# Substitutions in an antibody Fv modelled against cytidine deaminase

The target is cytidine deaminase from Bacillota: MESKLKKELIVKAAEARLKARAFSGFHVGAALMTVSGEVFTGCNVEIQSTLSSICAERCAIVKAVSEGYTDFVAIVVVSDAEHPVSPCGFCRQYLIDFNPDMEVVMANVDGSEVLSMTAGELMPRAFVGSGRD

The starting Fv (chains numbered sequentially and prefixed H: and L:, with target residues unprefixed): VH: QVQLQESGPGLVKPSETLSLTCTVSGGSIKDYFYSWIRQPPGKGLEWIGYIYSSGIAFYNPSLRSRVTISVDTSKNQFSLKLSSVTAADTAVYYCARDDLLASRGGGRTDIWGQGTMVTVSS VL: DIQMTQSPSSLSASVGDRVTITCQASQDIKKDLNWYQQKPGKAPKLLIYDATKLQTGVPSRFSGSGSGTDFTFTISSLQPEDIATYYCQQDDNLIETFGLGTKVDIK

The predicted pose of the binder on its target:
Amino acid sequence: MESKLKKELIVKAAEARLKARAFSGFHVGAALMTVSGEVFTGCNVEIQSTLSSICAERCAIVKAVSEGYTDFVAIVVVSDAEHPVSPCGFCRQYLIDFNPDMEVVMANVDGSEVLSMTAGELMPRAFVGSGRD
Amino acid sequence: QVQLQESGPGLVKPSETLSLTCTVSGGSIKDYFYSWIRQPPGKGLEWIGYIYSSGIAFYNPSLRSRVTISVDTSKNQFSLKLSSVTAADTAVYYCARDDLLASRGGGRTDIWGQGTMVTVSS
Amino acid sequence: DIQMTQSPSSLSASVGDRVTITCQASQDIKKDLNWYQQKPGKAPKLLIYDATKLQTGVPSRFSGSGSGTDFTFTISSLQPEDIATYYCQQDDNLIETFGLGTKVDIK
């Protein structure tokens, strides 16, 4: 994606991160963009059982799907870790199921590192359902 | 007509904190990026950092450990704090507004303050 | 960090001459390069953005070209009011970098 758009999505993800309910102290924000340019943000929502917590990426995806949008072209993920953090396995499967060519941008909060790759590159040899594309 | 004006002490002692304010007049501070740039006497421009009006900031890596940029939308101001200053921090300090958001479209806006000299001296 | 190498550091030319200034980025910055003019005692002024786009109100004798790592700024016919220092600046990532500047004088 164009640099100015990437910067805009990084800012939106960084803003969403500030709303995270992260008892662990690890805050993540996401900004998901549709083919028509709509942007949906999400943040990680932690409960006392970490297995039941919801990642920022999935919060953004379920928000978008609940509003009738399924054609995703990019997602930006910003965390307060020292280095950019990749989506977890659950989130990678969500991303590739919607669009294996989706651009996934991963940044740390101070902007010193920005990584970009496709959803397909994040999950090589991903499970493909029975006879689906 | 939006205008930016730097203000703050022109003299700062070594090891202390340099503190500057940029006041935005003739328009709202919201929905823009705001930058601090400095220029040592006789030398080139050095980007310090920028902040979006929501408070999201990005900094020059060489200064990141000593710099904080903040915004106060109620006062239509943004500020710079640079800690542990030395003579190397003597410079003219500029504030600027930039339209970095792709969603705005059209041409780029480029508005600078007049600059303020800050001298770091015993 | 992305380093910007700007050449030359200074030049002198006659009124009407074509002036060329170059910037080289240490990595691919696409078209995320801007050119600024700074006259003595004044704040910088944006002339060219996105490598090639002329800022509103800037005379057409100023132009920019290039992409990737190699960029050129041109004044097609130098005028007396163009005495200034010119800076390139990259904004490809969240971190911005200025070149060291080129001082342009008239003979």

Every structure here is computed, and every verdict on binding comes from a prediction about the interface rather than a measurement.

## Round 1: L:D91N

With L:D91N, predicted affinity is lower than for the starting design, which stays the incumbent. This CDR-L3 residue makes a backbone hydrogen bond to K7 as either aspartate or asparagine, and H:I56 even gains packing on L18. The contacts therefore don't explain the loss. Since the shape hardly changes, a reasonable inference is that negative charge helps beside this lysine-rich helix.

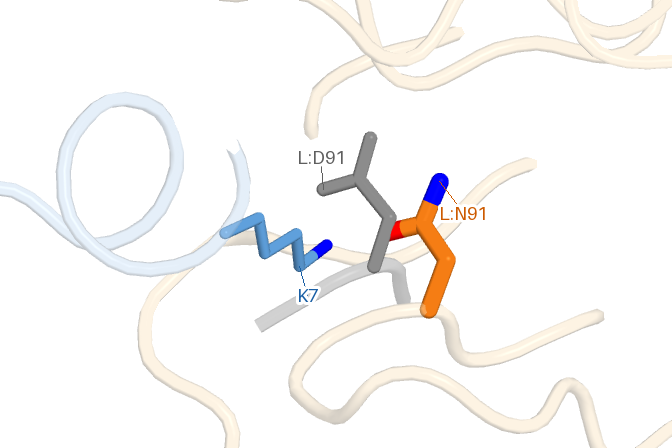
L:D91N beside target K7, with the old side chain gray, the new one orange and target residues blue. These views use one predicted model apiece and draw its polar contacts as dashes; some don't hold up in repeat predictions, and the text doesn't count them.

## Round 2: H:L100N/L:D50L

H:L100N/L:D50L leaves the modelled interaction about as strong as before and is not kept. In CDR-H3, H:L100 only grazes K4, and asparagine grazes K4 and E8. L:50, in CDR-L2, has no consistent contact in either form. H:F33 and H:Y50 pick up packing on K7 while L:D91 loses its backbone hydrogen bond there, so these shifts may offset each other.

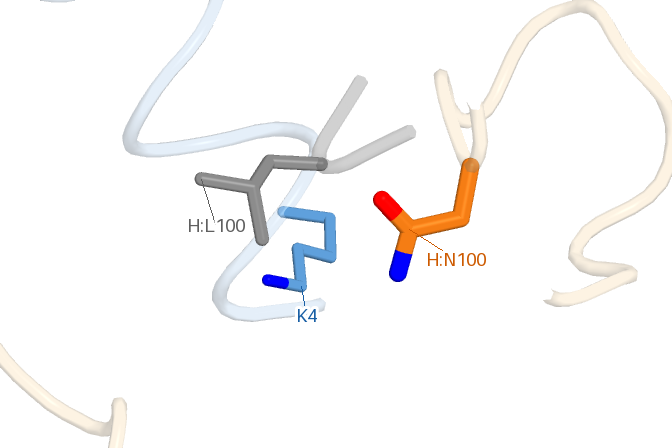
H:L100N near target K4, with the old binder superimposed on the new pose.

## Round 3: L:D91E

Predicted affinity holds steady with L:D91E, and the incumbent stays. The longer side chain packs on S3 and K7, and a salt bridge to K7 replaces the backbone hydrogen bond. Salt bridges also appear from L:D32 to K6 and from L:K53 to E2, without net benefit. Glutamate is tolerated where asparagine is not, which supports the idea that charge matters more than length here.

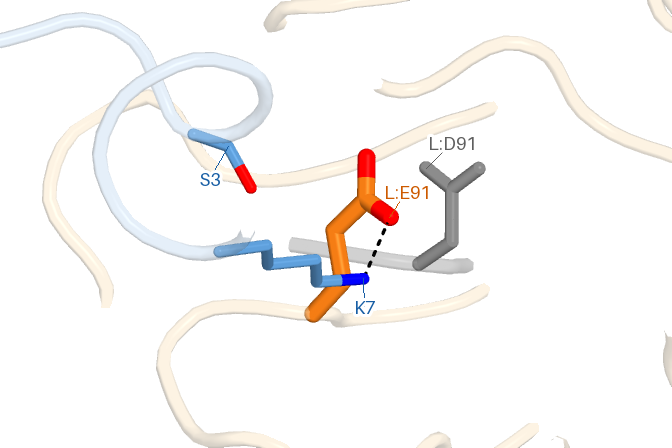
L:D91E with target S3 and K7.

## Round 4: L:I95L

L:I95L brings a predicted gain and becomes the incumbent. Isoleucine at this CDR-L3 position hardly reaches G111, in a target loop, whereas leucine packs against it. Glycine leaves its backbone exposed, and moving the side-chain branch one carbon outward probably lets leucine settle onto that surface. The gain comes despite H:R108 now lying near the like-charged K7.

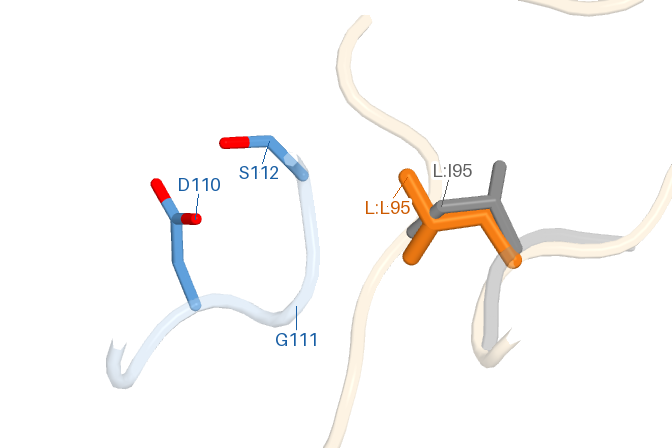
L:I95L beside target D110, G111 and S112.

## Round 5: L:D92E/L:L94G

The modelled interaction gets much weaker with L:D92E/L:L94G, so both are dropped. L:L94 packs on K7, I10, G111 and V114, spanning the helix and the loop, while glycine manages only a faint contact with K7. L:92 stays marginal, brushing S3 as aspartate and S3 and K6 as glutamate. New packing of H:F58 on I10 does not compensate. Losing the leucine is the likelier cause, though neither substitution is tested alone.

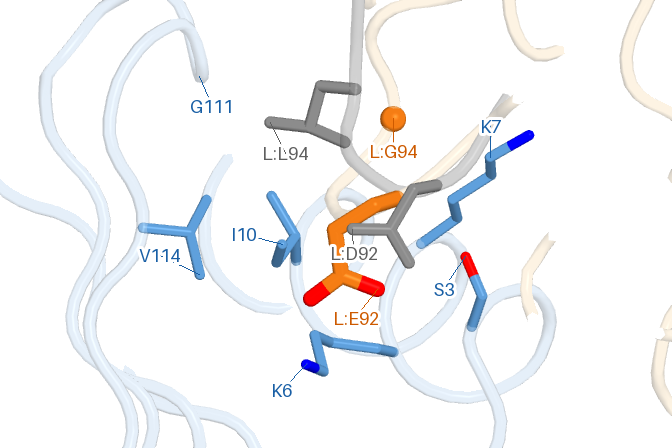
L:L94G and L:D92E with target S3, K6, K7, I10, G111 and V114.

## Round 6: H:Y52V/L:D92Y

Predicted affinity rises with H:Y52V/L:D92Y, and the pair is carried forward. In CDR-H2, valine packs on V11 just as tyrosine does, with much less bulk. L:Y92 turns a marginal contact with S3 into a backbone hydrogen bond.

The neighbors shift too. H:L100 now packs on E8 and V11, H:A102 gains a backbone hydrogen bond to E8, and H:R108 is no longer close to K7, although H:F33 and H:I56 let go of V11. CDR-H3 seems to seat better on the helix, but the credit belongs to the pair.

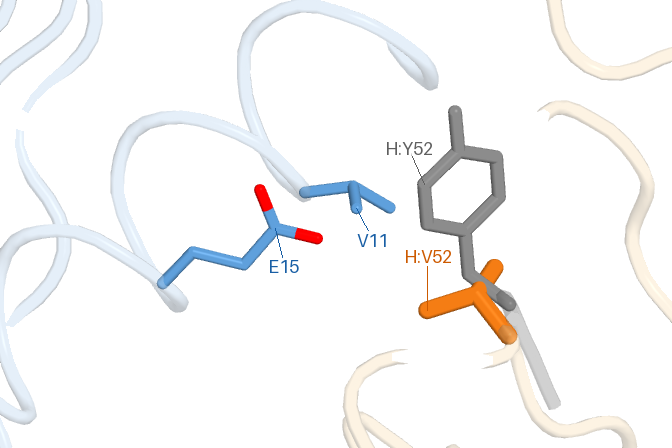
H:Y52V with target V11 and E15.

## Round 7: H:I56V/H:G107S

H:I56V/H:G107S makes no real difference to predicted affinity and is set aside. H:I56, in CDR-H2, packs on A14, E15 and L18. Valine keeps A14 and E15 but falls short of L18, while H:F33 gains packing on K7. H:107, in CDR-H3, has no lasting target contact as glycine or serine. The L18 contact appears dispensable.

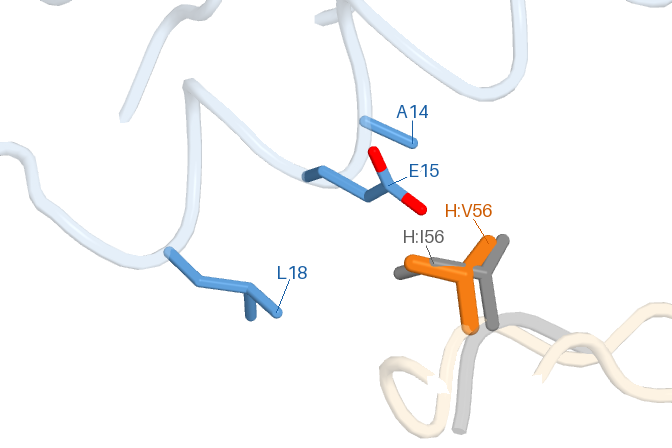
H:I56V with target A14, E15 and L18.

## Round 8: L:N93E

There is neither a predicted gain nor a loss from L:N93E, so asparagine stays. This CDR-L3 residue trades packing on V114 for a backbone hydrogen bond to K7, and its neighbor L:L94 likewise loses V114 and gains K7. The new carboxylate forms no salt bridge, suggesting that extra negative charge is not useful everywhere along this loop.

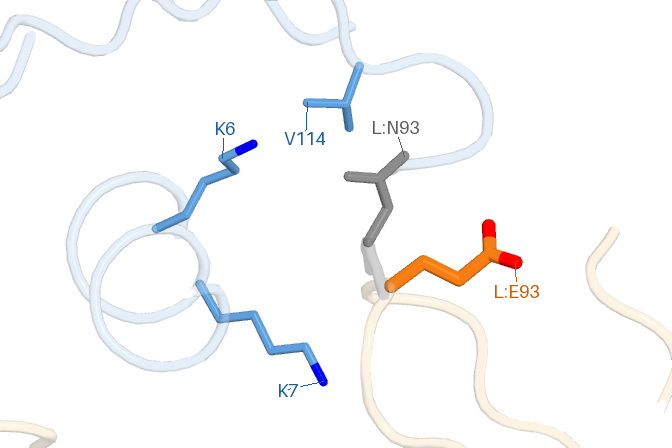
L:N93E with target K6, K7 and V114.

## Round 9: H:F33I/H:D99Y

With H:F33I/H:D99Y the modelled interaction is essentially unchanged, and the incumbent stands. H:F33, in CDR-H1, only skims K7, while H:D99, in CDR-H3, packs on K4 and makes a backbone hydrogen bond to it. Neither replacement keeps a stable contact. The light chain may make up the difference, since L:D50 forms a salt bridge with K4, L:Y92 packs on S3 and L:L94 packs on K7.

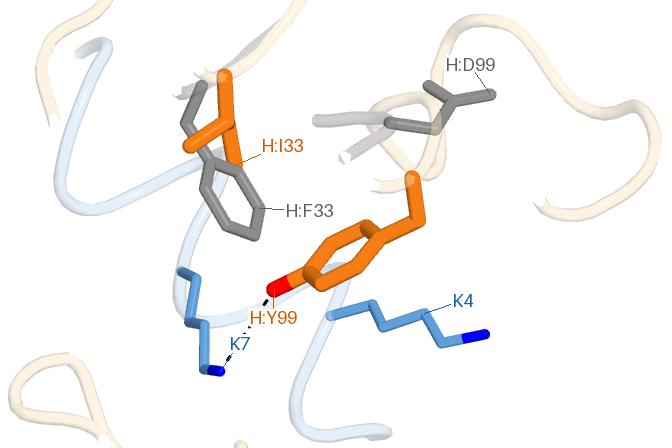
H:D99Y and H:F33I near target K4 and K7.

## Round 10: H:V52W

H:V52W is a predicted loss, and valine is retained. Tryptophan still packs on V11 and adds a hydrogen bond to E15, and H:F33 and H:I56 return to V11. However, H:L100 loses E8 and V11, and H:D99 loses its backbone hydrogen bond to K4. This partly reverses the shifts of round 6, suggesting that a large ring at H:52 keeps CDR-H3 from settling on the helix.

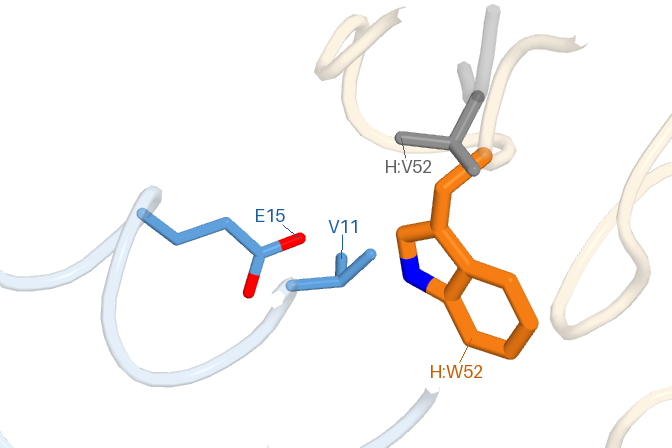
H:V52W with target V11 and E15.

## Round 11: H:I56K/L:L95A

Predicted affinity falls sharply with H:I56K/L:L95A, and neither is kept. Lysine gives up the packing on A14, E15 and L18 and puts a positive charge near R17. Alanine at L:95 packs on S112 instead of G111. H:S54 also loses packing on E15, H:F58 on G111 and H:L100 on V11. Charge repulsion and poorer coverage of the loop are both plausible causes, and this round cannot separate them.

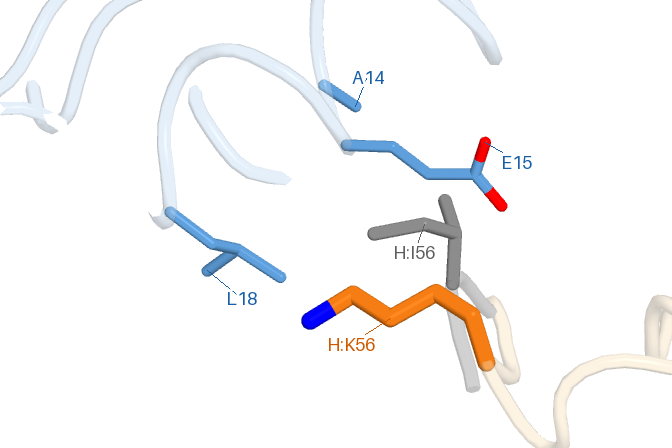
H:I56K with target A14, E15 and L18.

## Round 12: H:I56W

A large predicted loss follows from H:I56W, leaving the incumbent in place. Tryptophan packs on V11, A14 and L18 but not E15. As in round 11, H:S54 loses its packing on E15 and H:F58 its packing on G111, and H:D99 also loses its backbone hydrogen bond to K4. Being hydrophobic is evidently not enough. The site seems to need a compact side chain that leaves its CDR-H2 neighbors in position.

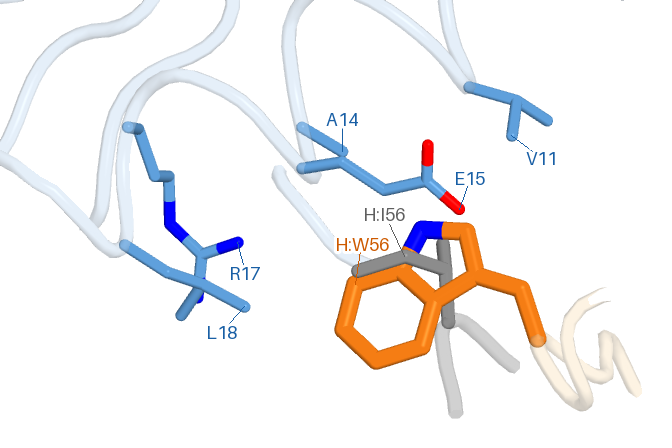
H:I56W with target V11, A14, E15, R17 and L18.

## Round 13: H:F33W

The modelled interaction stays level with H:F33W, which is not adopted. Where phenylalanine skims K7, tryptophan packs on both K7 and V11, but H:L100 loses V11. One hydrophobic contact apparently replaces another. Together with round 9, this suggests that H:33 accepts a range of hydrophobic sizes.

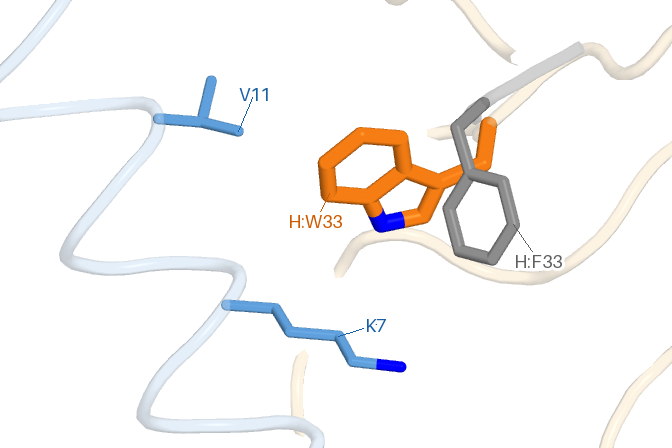
H:F33W with target K7 and V11.

## Round 14: H:I56V/L:E96L

H:I56V/L:E96L makes the modelled interaction stronger and gives a new incumbent. Valine again keeps A14 and E15 and releases L18. In CDR-L3, L:E96 has a salt bridge with K7, a residue that leucine only brushes. L:D32 and L:D50 now form salt bridges with K4 and H:F33 packs on V11, while H:D99 loses its backbone hydrogen bond to K4, L:N93 leaves V114 and L:L94 leaves G111.

Because H:I56V is part of a neutral pair in round 7, L:E96L is the likelier contributor, although it is never tested alone. Burying a glutamate may cost more than its salt bridge returns, or removing it may let the light chain shift toward K4.

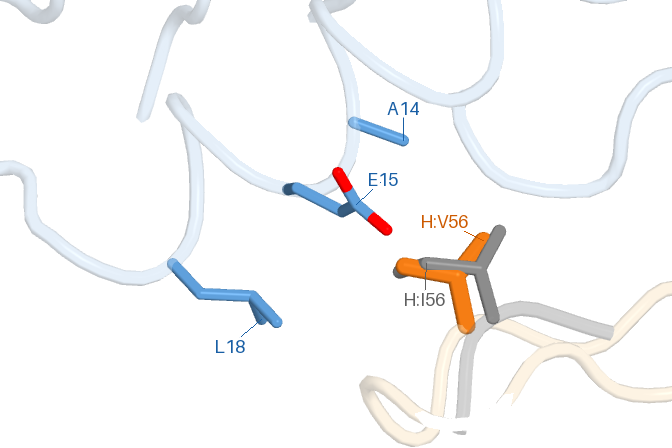
H:I56V beside target A14, E15 and L18.

## Round 15: L:L95F

L:L95F leaves predicted affinity about where it is, so leucine stays. Both side chains pack on G111 and S112. L:L94 regains G111, but H:L101 loses E8. The loop seems to have room for a ring, while leucine already covers the useful surface.

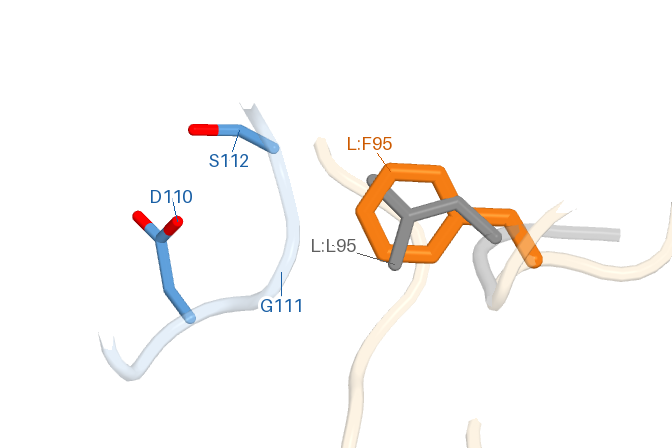
L:L95F with target D110, G111 and S112.

## The resulting design

The best design overall is the incumbent from round 14, carrying H:Y52V/H:I56V/L:D92Y/L:I95L/L:E96L. Its predicted affinity is far higher than that of the start, and its interface is modelled with confidence.

Its sequences are: VH: QVQLQESGPGLVKPSETLSLTCTVSGGSIKDYFYSWIRQPPGKGLEWIGYIVSSGVAFYNPSLRSRVTISVDTSKNQFSLKLSSVTAADTAVYYCARDDLLASRGGGRTDIWGQGTMVTVSS VL: DIQMTQSPSSLSASVGDRVTITCQASQDIKKDLNWYQQKPGKAPKLLIYDATKLQTGVPSRFSGSGSGTDFTFTISSLQPEDIATYYCQQDYNLLLTFGLGTKVDIK

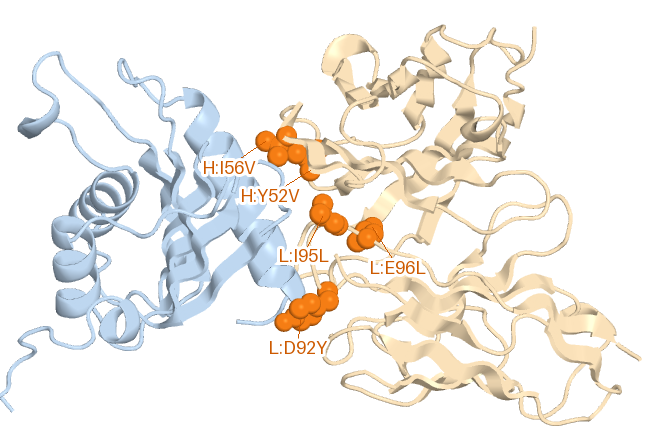
The whole final complex, with the target pale blue, the binder pale orange and side chains that differ from the start as orange spheres.

## What this target wants

The predictions favor a binder that covers the helix from S3 to E15 together with the D110 to S112 loop. Against V11, A14 and E15, they prefer compact aliphatic side chains: valine at H:52 and valine or isoleucine at H:56. These leave H:S54 hydrogen bonded to E15 and CDR-H3 seated on the helix, with H:L100 and H:L101 packing on E8 and H:A102 on K4 and L5.

Near the loop, they favor larger hydrophobic groups, with leucine at L:94 against K7 and I10, and leucine or phenylalanine at L:95 over G111 and S112. H:F58 covers D110 and G111, and framework H:R64 pairs with D110, though neither is varied.

Negative charge appears most useful around K4, which L:D32, L:D50 and L:D91 all engage in the final model, and L:91 does best as an acid. Nearby, tyrosine at L:92 and leucine at L:96 each replace an acid as part of a pair with a predicted gain.

The predictions argue against tryptophan at H:52 or H:56 and asparagine at L:91. Lysine at H:56, glycine at L:94 and alanine at L:95 also look risky, though each is seen only alongside another substitution.